The target was a bacterial restriction endonuclease type IV Mrr domain-containing protein.

Target sequence: MATAAAYEKMIKSLQWDGLRSLWHNIESRNTPEWDAGRAFEYLVLRAFELDGAEVKWPYRVKLFGEEVEQVDGVIYSSGLSCLVESKDFADGVNVDIAPIAKLRSQLLRRPGGTLGLVFSRTGFTDPARYLSYFSSPQTVLLWNGEEVKYALEKEAICEFLTLKYRGCVEDGLPDYDVRERDIP

Starting minibinder sequence: PEWEDKSDDAKADDDEAASGRGGNSPADIMRRLRRLLKAMRKLLREGDPDVDAEFLKESIVRVKRVIRAMQ

Co-folded model of the target and the binder:
């Protein structure tokens, strides 16, 4: 059984080529060194870290001595502060509304401008996408696996976060697909 | 409470293939909104304490208002 410290050490040994190889293994459902879902969770955070963001790795929050939350990570990039939720469901199983509603609950205890980011390797159901349109005043941005793969190929996930946020600001689309615009 | 009223849920669904990429006609949008209503009510019934139940209740009310305005 691997600890959080062991996963953090393992993922930090990977550079971009290593992350792309890990992504291939995640897609092939072949990650024997990782407990279920952990590889995707740590890969996303490492991609941001390699691209220059400050990240906080998965952790637990205590209030009055009691654990009240488990957070998949925090990302600070280009003035954006983000709470992370990552889901690596089986092929054909998309993220529905529950992860959005759960991340909203966590955002209630954060400064107003804190973003929620949901990463789903397999994508989102139509209800989940539509619910994200009603998340005001909190912002919950949706990332699918194709966007993650693209960001790994371009080694520019921080720029893509900014692009997705701007798509949400400009068009009201928290699920704006970063692949619709090339980054030079 | 208004969020409990299911009168807007009654429409027969044309949901199978067309629901995916059919376009953005008012009827297509209505079907997606009704699916969202069903999903939100199901999640509320599950009683998960980690879910923002008030957000779901408010969202149900907002979605119902949109559906009525489109009819």
């Amino acid at each position: 059984m691997a600890t959080a410290a062991a996963y953090e050490k393992m993922i930090k040994s990977l550079q971009w080529d290593g992350l792309r190889s890990l992504w291939h293994n995640i897609e092939s459902r072949n990650t024997p060194e990782w407990d279920a879902g952990r590889a995707f969770e740590y890969l996303v955070l490492r991609a941001f870290e390699l691209d220059g963001a400050e990240v906080k790795w998965p952790y637990r929050v205590k209030l009055f001595g009691e654990e009240v939350e488990q957070v998949d990570g925090v990302i600070y990039s280009s003035g954006l502060s983000c709470l992370v939720e990552s889901k690596d469901f089986a092929d054909g199983v998309n993220v529905d509304i529950a992860p959005i509603a759960k991340l909203r609950s966590q955002l209630l205890r954060r400064p107003g401008g804190t973003l929620g980011l949901v990463f789903s390797r397999t994508g989102f159901t139509d209800p989940a996408r539509y619910l994200s349109y009603f998340s005001s005043p909190q912002t919950v941005l949706l990332w699918n696996g194709e966007e993650v793969k693209y960001a790994l190929e371009k080694e520019a996930i921080c720029e893509f976060l900014t692009l997705k946020y701007r798509g949400c600001v400009e068009d009201g689309l928290p699920d704006y697909d970063v692949r619709e615009r090339d980054i030079p | 409470p208004e969020w409990e009223d299911k009168s807007d849920d009654a429409k027969a669904d044309d949901d199978e293939a067309a629901s995916g990429r059919g376009g953005n006609s008012p009827a297509d949008i209505m079907r997606r909104l009704r699916r969202l209503l069903k999903a939100m009510r199901k999640l509320l019934r599950e009683g998960d304490p980690d879910v923002d139940a008030e957000f779901l209740k408010e969202s149900i009310v907002r979605v119902k208002r949109v559906i009525r305005a489109m009819q």

All structures, and all gains, losses and neutral effects described here, were computed rather than measured.

The first mutant combined R32K and V51G, and its predicted affinity sank below that of the starting design. In the starting binder, Arg32 on helix 2 lay against target Tyr130, while Val51, in the loop between helices 2 and 3, touched target Ala101 and Lys102. The mutant could not be placed reliably on the target, so its contacts were unknown. Glycine removes the valine side chain and makes a loop more flexible, a plausible cost, although this mutant did not separate the two mutations. The starting design remained the current lead.

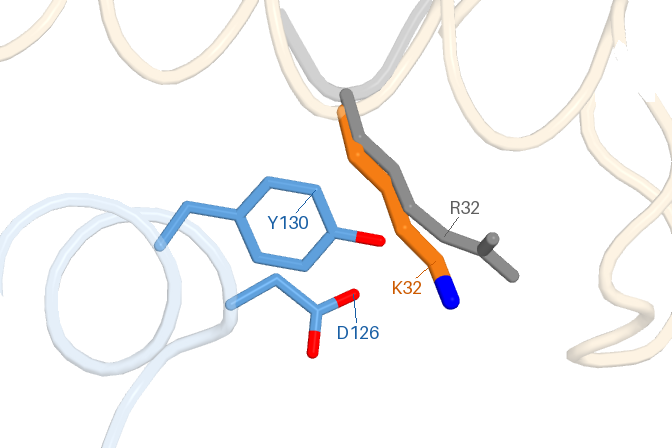
R32K is shown with target Asp126 and Tyr130, with the old side chain in gray, the new one in orange and target residues in blue. Here and below, any dashes link polar atoms that lie close in one sampled model; the text counts only contacts that most of the models share.

The M40V/L56Y mutant was predicted to be a worse binder than the current lead. Binder Met40, on helix 2, had rested on target Ile97, and binder Leu56, on helix 3, on target Ala101. No dependable model of the new complex emerged. Valine may have been too short to reach its partner, or tyrosine too bulky for the space that leucine had occupied. Neither mutation was kept.

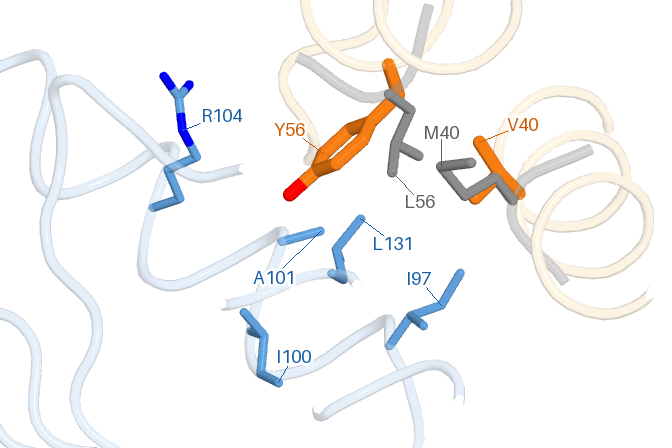
M40V and L56Y are shown with target Ile97, Ile100, Ala101, Arg104 and Leu131.

After L36I, modelled binding moved downward relative to the current lead. Leu36, on binder helix 2, had nestled among target Pro127, Tyr130 and Leu131, whereas the mutant's position on the target was uncertain. Isoleucine matches leucine in size and is similarly hydrophobic, but it branches closer to the backbone. The result suggested that this patch was sensitive to side-chain shape, and leucine was retained.

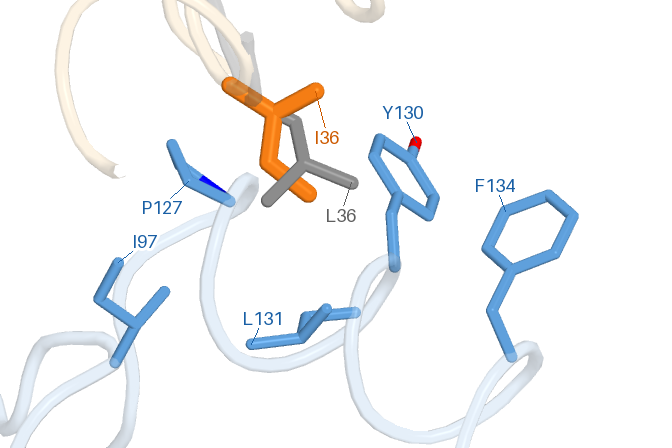
L36I is shown with target Ile97, Pro127, Tyr130, Leu131 and Phe134.

The computed affinity of the D48K mutant fell below that of the current lead. Asp48, in the binder loop, had formed a salt bridge with target Lys102. Reversing the charge would replace that attraction with possible repulsion between two lysines. This remained an inference, since the mutant complex was too uncertain to inspect, and the mutation was dropped.

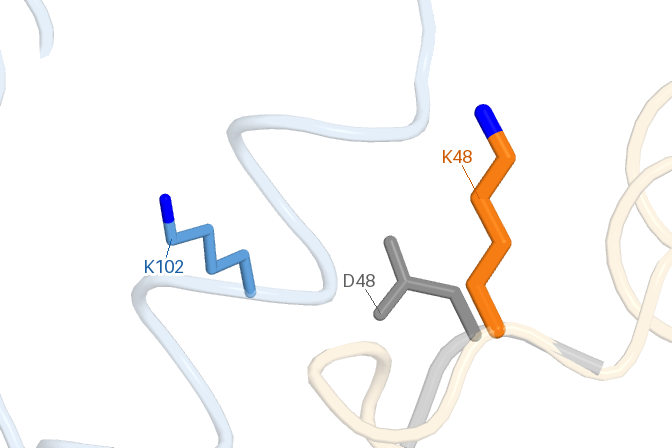
D48K is shown with target Lys102.

The D52L mutant was expected to bind the target less well than the current lead. The backbone of binder loop residue Asp52 had hydrogen-bonded to that of target Ala101, and the residue also lay against target Arg104 and Ser105. The prediction did not settle on a bound arrangement for the mutant. Leucine has the same backbone groups, but a hydrophobic side chain may have suited these polar neighbors poorly or altered the shape of the loop. Aspartate stayed.

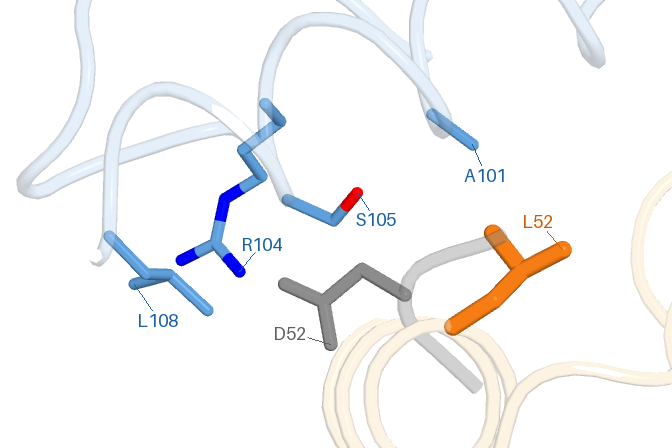
D52L is shown with target Ala101, Arg104, Ser105 and Leu108.

With A27E and M40L together, predicted binding moved upward from the current lead. Both positions lay on binder helix 2. Residue 27 had no persistent contact with the target as either alanine or glutamate, while Leu40 touched target Ile97 as methionine had. Elsewhere, binder Arg35 gained a contact with target Pro127. Binder Asp52 exchanged its interactions with target Ala101 and Arg104 for a backbone hydrogen bond to target Ser105 and contact with target Leu108, and the salt bridge between binder Asp48 and target Lys102 disappeared.

Leucine, which is less flexible than methionine and longer than valine, may have offered a better-defined hydrophobic surface. Glutamate could also have contributed, for example by pairing with nearby arginines on its own helix, so neither mutation could be credited alone. Both were carried forward in the new current lead.

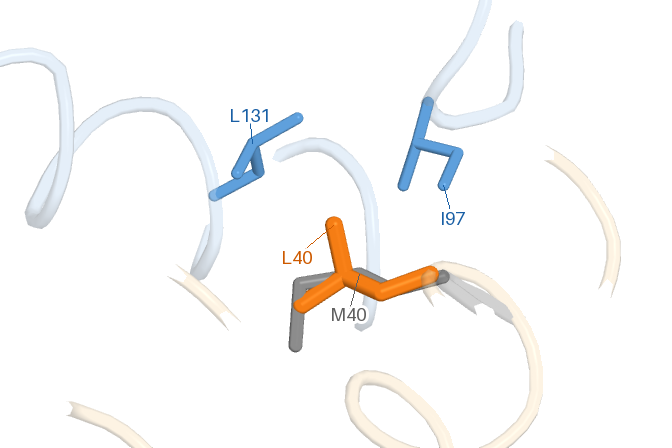
M40L is shown with target Ile97 and Leu131.

When R32K was made alone, predicted affinity stayed about level with the current lead. In this background, binder Arg32 touched target Asp126 and Tyr130 and formed a salt bridge with the aspartate. Lysine kept both contacts but lost the bridge and sat near the like charge of target Arg129. Meanwhile, binder Asp48 regained its salt bridge with target Lys102, perhaps in compensation. This tolerance pointed to V51G as the likelier liability in the first mutant, although the backgrounds differed. R32K was not adopted.

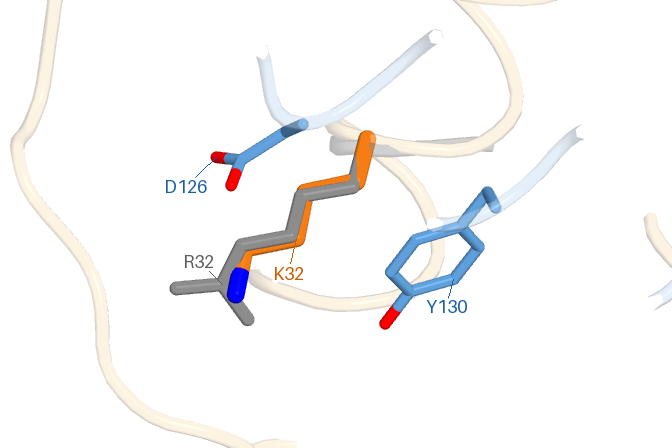
R32K is shown with target Asp126 and Tyr130.

The R32Y/R35E mutant was modelled as a poorer binder than the current lead. Both arginines, on binder helix 2, had formed salt bridges with target Asp126. Binder Tyr32 still lay against target Asp126 and Tyr130 but offered no charge, and binder Glu35 only grazed target Pro127, against which the arginine had packed. Since lysine had been tolerated at position 32, a reasonable reading was that one bridge could be spared, whereas removing both positive charges and adding a negative one near the target aspartate was costly. Both arginines were retained.

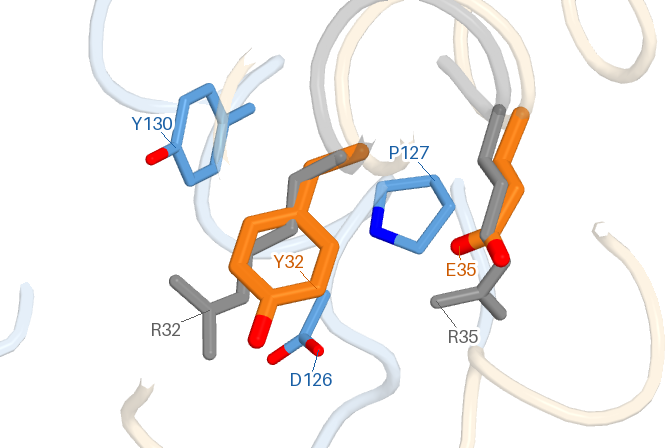
R32Y and R35E are shown with target Asp126, Pro127 and Tyr130.

F55Q shifted computed binding upward relative to the current lead. Phe55, on binder helix 3, had contacted target Ala101, Arg104, Leu131 and Ser135. Glutamine lay against target Arg104 and Leu108 and made hydrogen bonds to target Ser105 and Gln138, to the target backbone at Arg104 and Ser105, and through its own backbone to target Arg104. Binder Ser59 also gained hydrogen bonds to target Arg104 and the backbone of target Phe134, and binder Leu40 reached target Leu131, although binder Arg62 lost its bond to that Phe134 backbone.

An amide can both donate and accept hydrogen bonds, so glutamine probably satisfied polar target groups that a phenyl ring could only cover. This mutant became the current lead.

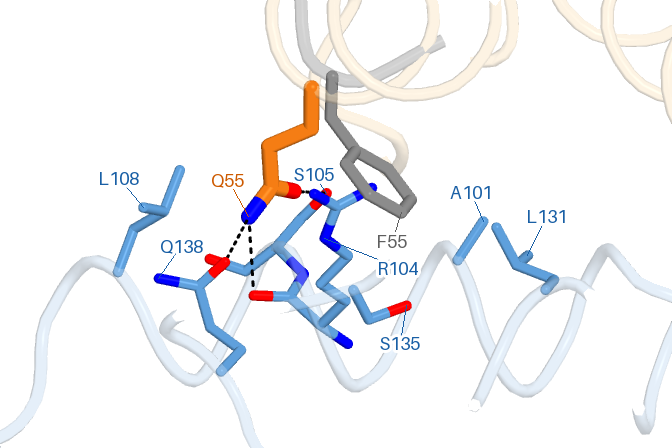
F55Q is shown with target Ala101, Arg104, Ser105, Leu108, Leu131, Ser135 and Gln138.

The predicted affinity of the S59T mutant rose above that of the current lead. At this position on binder helix 3, threonine preserved the hydrogen bond to target Arg104 but gave up the one to the backbone of target Phe134. Binder Arg62 bonded to that backbone again, and binder Leu36 gained contact with the same phenylalanine. Against this, binder Leu40 lost target Leu131, and binder Gln55 lost its backbone-mediated bonds with target Arg104. Threonine keeps the hydroxyl and adds a methyl group, which may have adjusted how the helices sat, but these mixed changes did not clearly explain the gain. S59T was incorporated into the current lead.

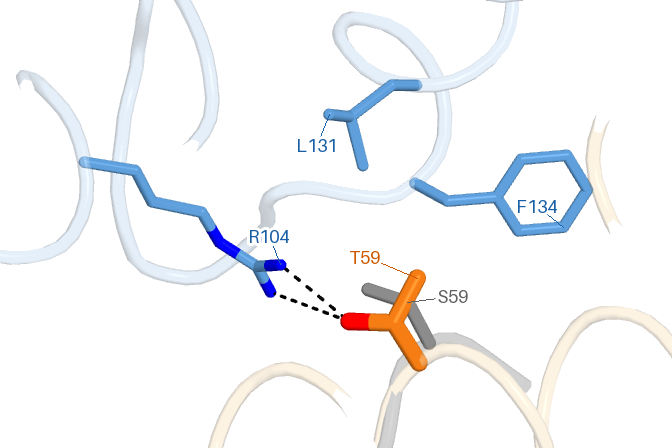
S59T is shown with target Arg104, Leu131 and Phe134.

The Q55W mutant was predicted to be a weaker binder than the current lead. Binder Gln55 had hydrogen-bonded to target Ser105 and Gln138. Tryptophan made neither bond and instead leaned on target Ala101, Arg104 and Leu131, much as phenylalanine had. The hydrogen bonds from binder Thr59 to target Arg104 and from binder Arg62 to the backbone of target Ser136 were also lost, although Arg62 no longer sat close to the like charge of target Arg104. Both aromatic residues had thus fared worse than glutamine, suggesting that hydrogen bonding mattered more here than bulk. Glutamine was kept.

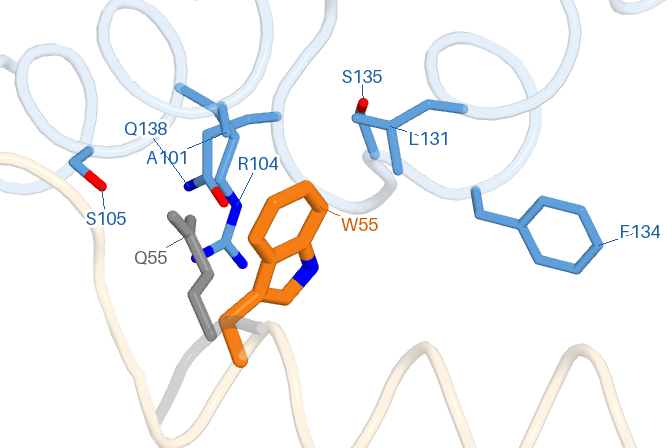
Q55W is shown with target Ala101, Arg104, Ser105, Leu131, Phe134, Ser135 and Gln138.

After D52I and Q55D, modelled binding declined relative to the current lead. Ile52, in the binder loop, kept the backbone hydrogen bond to target Ser105 and rested on that serine instead of target Leu108. Binder Asp55 still touched Leu108 and formed a salt bridge with target Arg104, but lacked the glutamine's bonds to target Ser105 and Gln138. Elsewhere, binder Arg35 lost contact with target Pro127, while binder Arg62 moved away from target Arg104 and onto target Phe134.

The new salt bridge was evidently not enough. The shorter aspartate may have been a poor substitute for the amide, and isoleucine may have shared the drawback of leucine at position 52, but their effects could not be separated. Neither mutation was carried forward.

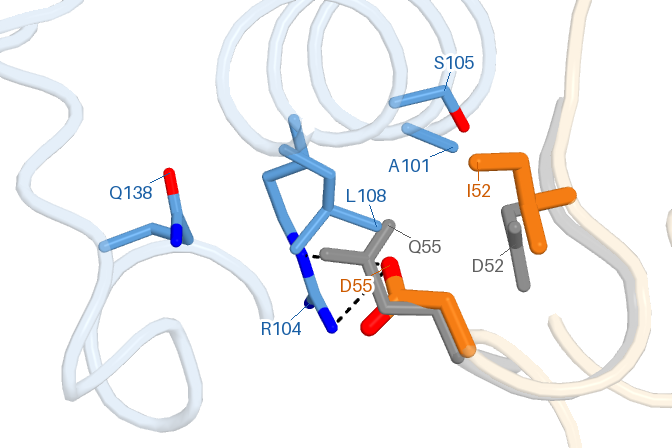
D52I and Q55D are shown with target Ala101, Arg104, Ser105, Leu108 and Gln138.

For the A39G/L43A mutant, computed affinity dropped below that of the current lead. On binder helix 2, Ala39 had contacted target Ile97, and Leu43 had covered target Ile97 and Ala98. Both smaller replacements merely brushed the isoleucine, and binder Leu40 lost contact with it as well. The mutations probably stripped away much of the hydrophobic cover at this site, and glycine may also have destabilized the helix. The current lead was unchanged.

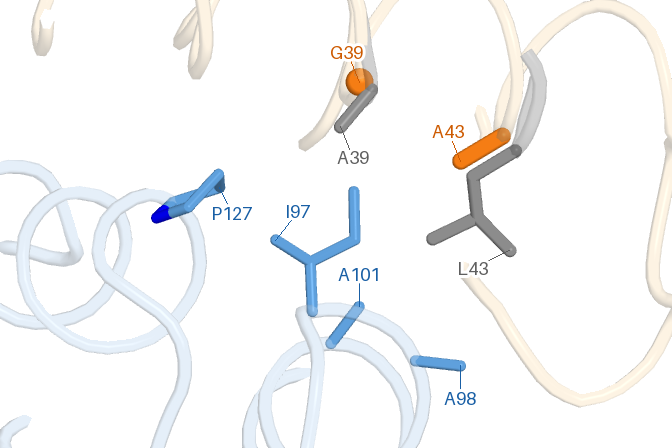
A39G and L43A are shown with target Ile97, Ala98, Ala101 and Pro127.

The R62T mutant was expected to be about as good a binder as the current lead. Arg62, on binder helix 3, had hydrogen-bonded to the target backbone at Phe134 and Ser136 while lying close to the positive charge of target Arg104. Threonine made no lasting contact with the target. Binder Leu36 and Val63 also lost contact with target Phe134, and binder Gln55 lost its bond to target Ser105. Relief of charge repulsion may have offset these losses, though the contacts alone did not establish this. Arginine stayed in place.

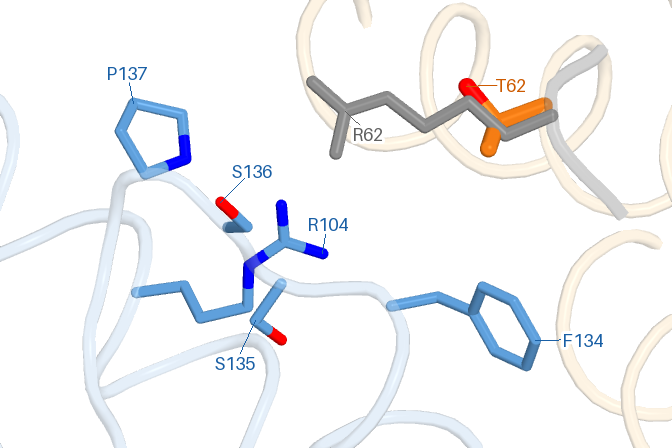
R62T is shown with target Arg104, Phe134, Ser135, Ser136 and Pro137.

After D50N, predicted binding moved neither clearly up nor down from the current lead. Asp50, in the binder loop, had rested against target Lys102 without forming a salt bridge, and asparagine made only glancing contact with target Lys102 and Ser105. The negative charge at this position therefore appeared to contribute little. The mutation was not adopted.

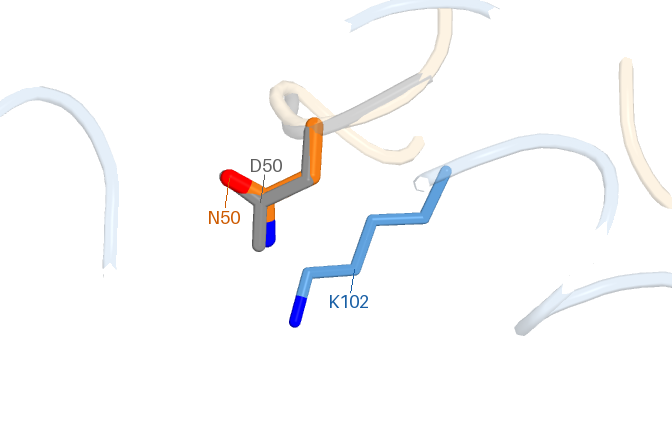
D50N is shown with target Lys102.

The best design overall carried A27E, M40L, F55Q and S59T. It was predicted to bind far better than the starting design, and its interface was modelled with confidence.

Final minibinder sequence: PEWEDKSDDAKADDDEAASGRGGNSPEDIMRRLRRLLKALRKLLREGDPDVDAEQLKETIVRVKRVIRAMQ

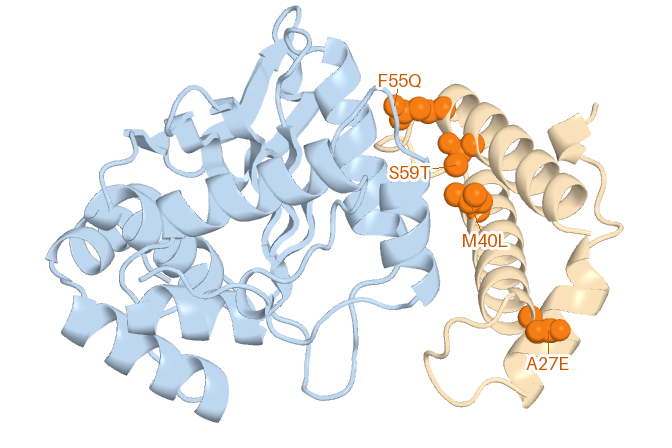
The whole final complex is shown with the target in pale blue, the binder in pale orange and the side chains that differ from the start as orange spheres.

Taken together, the predictions favored a binder with a closely fitted hydrophobic face on helix 2. Binder Leu33 and Leu36 met the target patch around Tyr130 and Phe134, with leucine preferred over isoleucine at position 36, and binder Val63 and Val66 reached Phe134 from helix 3. Binder Ala39, Leu40 and Leu43 covered target Ile97, although Leu40 was only ever assessed together with Glu27. Beside this face, the predictions favored positive charge near target Asp126, supplied by Arg35 and either arginine or lysine at binder position 32. Around target Arg104, Ser105 and Gln138, they favored neutral hydrogen-bonding side chains, namely glutamine at binder position 55 and threonine at 59, with Val51 and Asp52 retained in the loop. Binder positions 50 and 62 tolerated the substitutions tried.

The predictions argued against aromatic residues at binder position 55, hydrophobic residues at 52 and, in the starting background, lysine at 48. On the less specific evidence of paired mutations, they also disfavored glycine at 51, valine at 40 with tyrosine at 56, removing both positive charges beside target Asp126, and shrinking the side chains that covered target Ile97.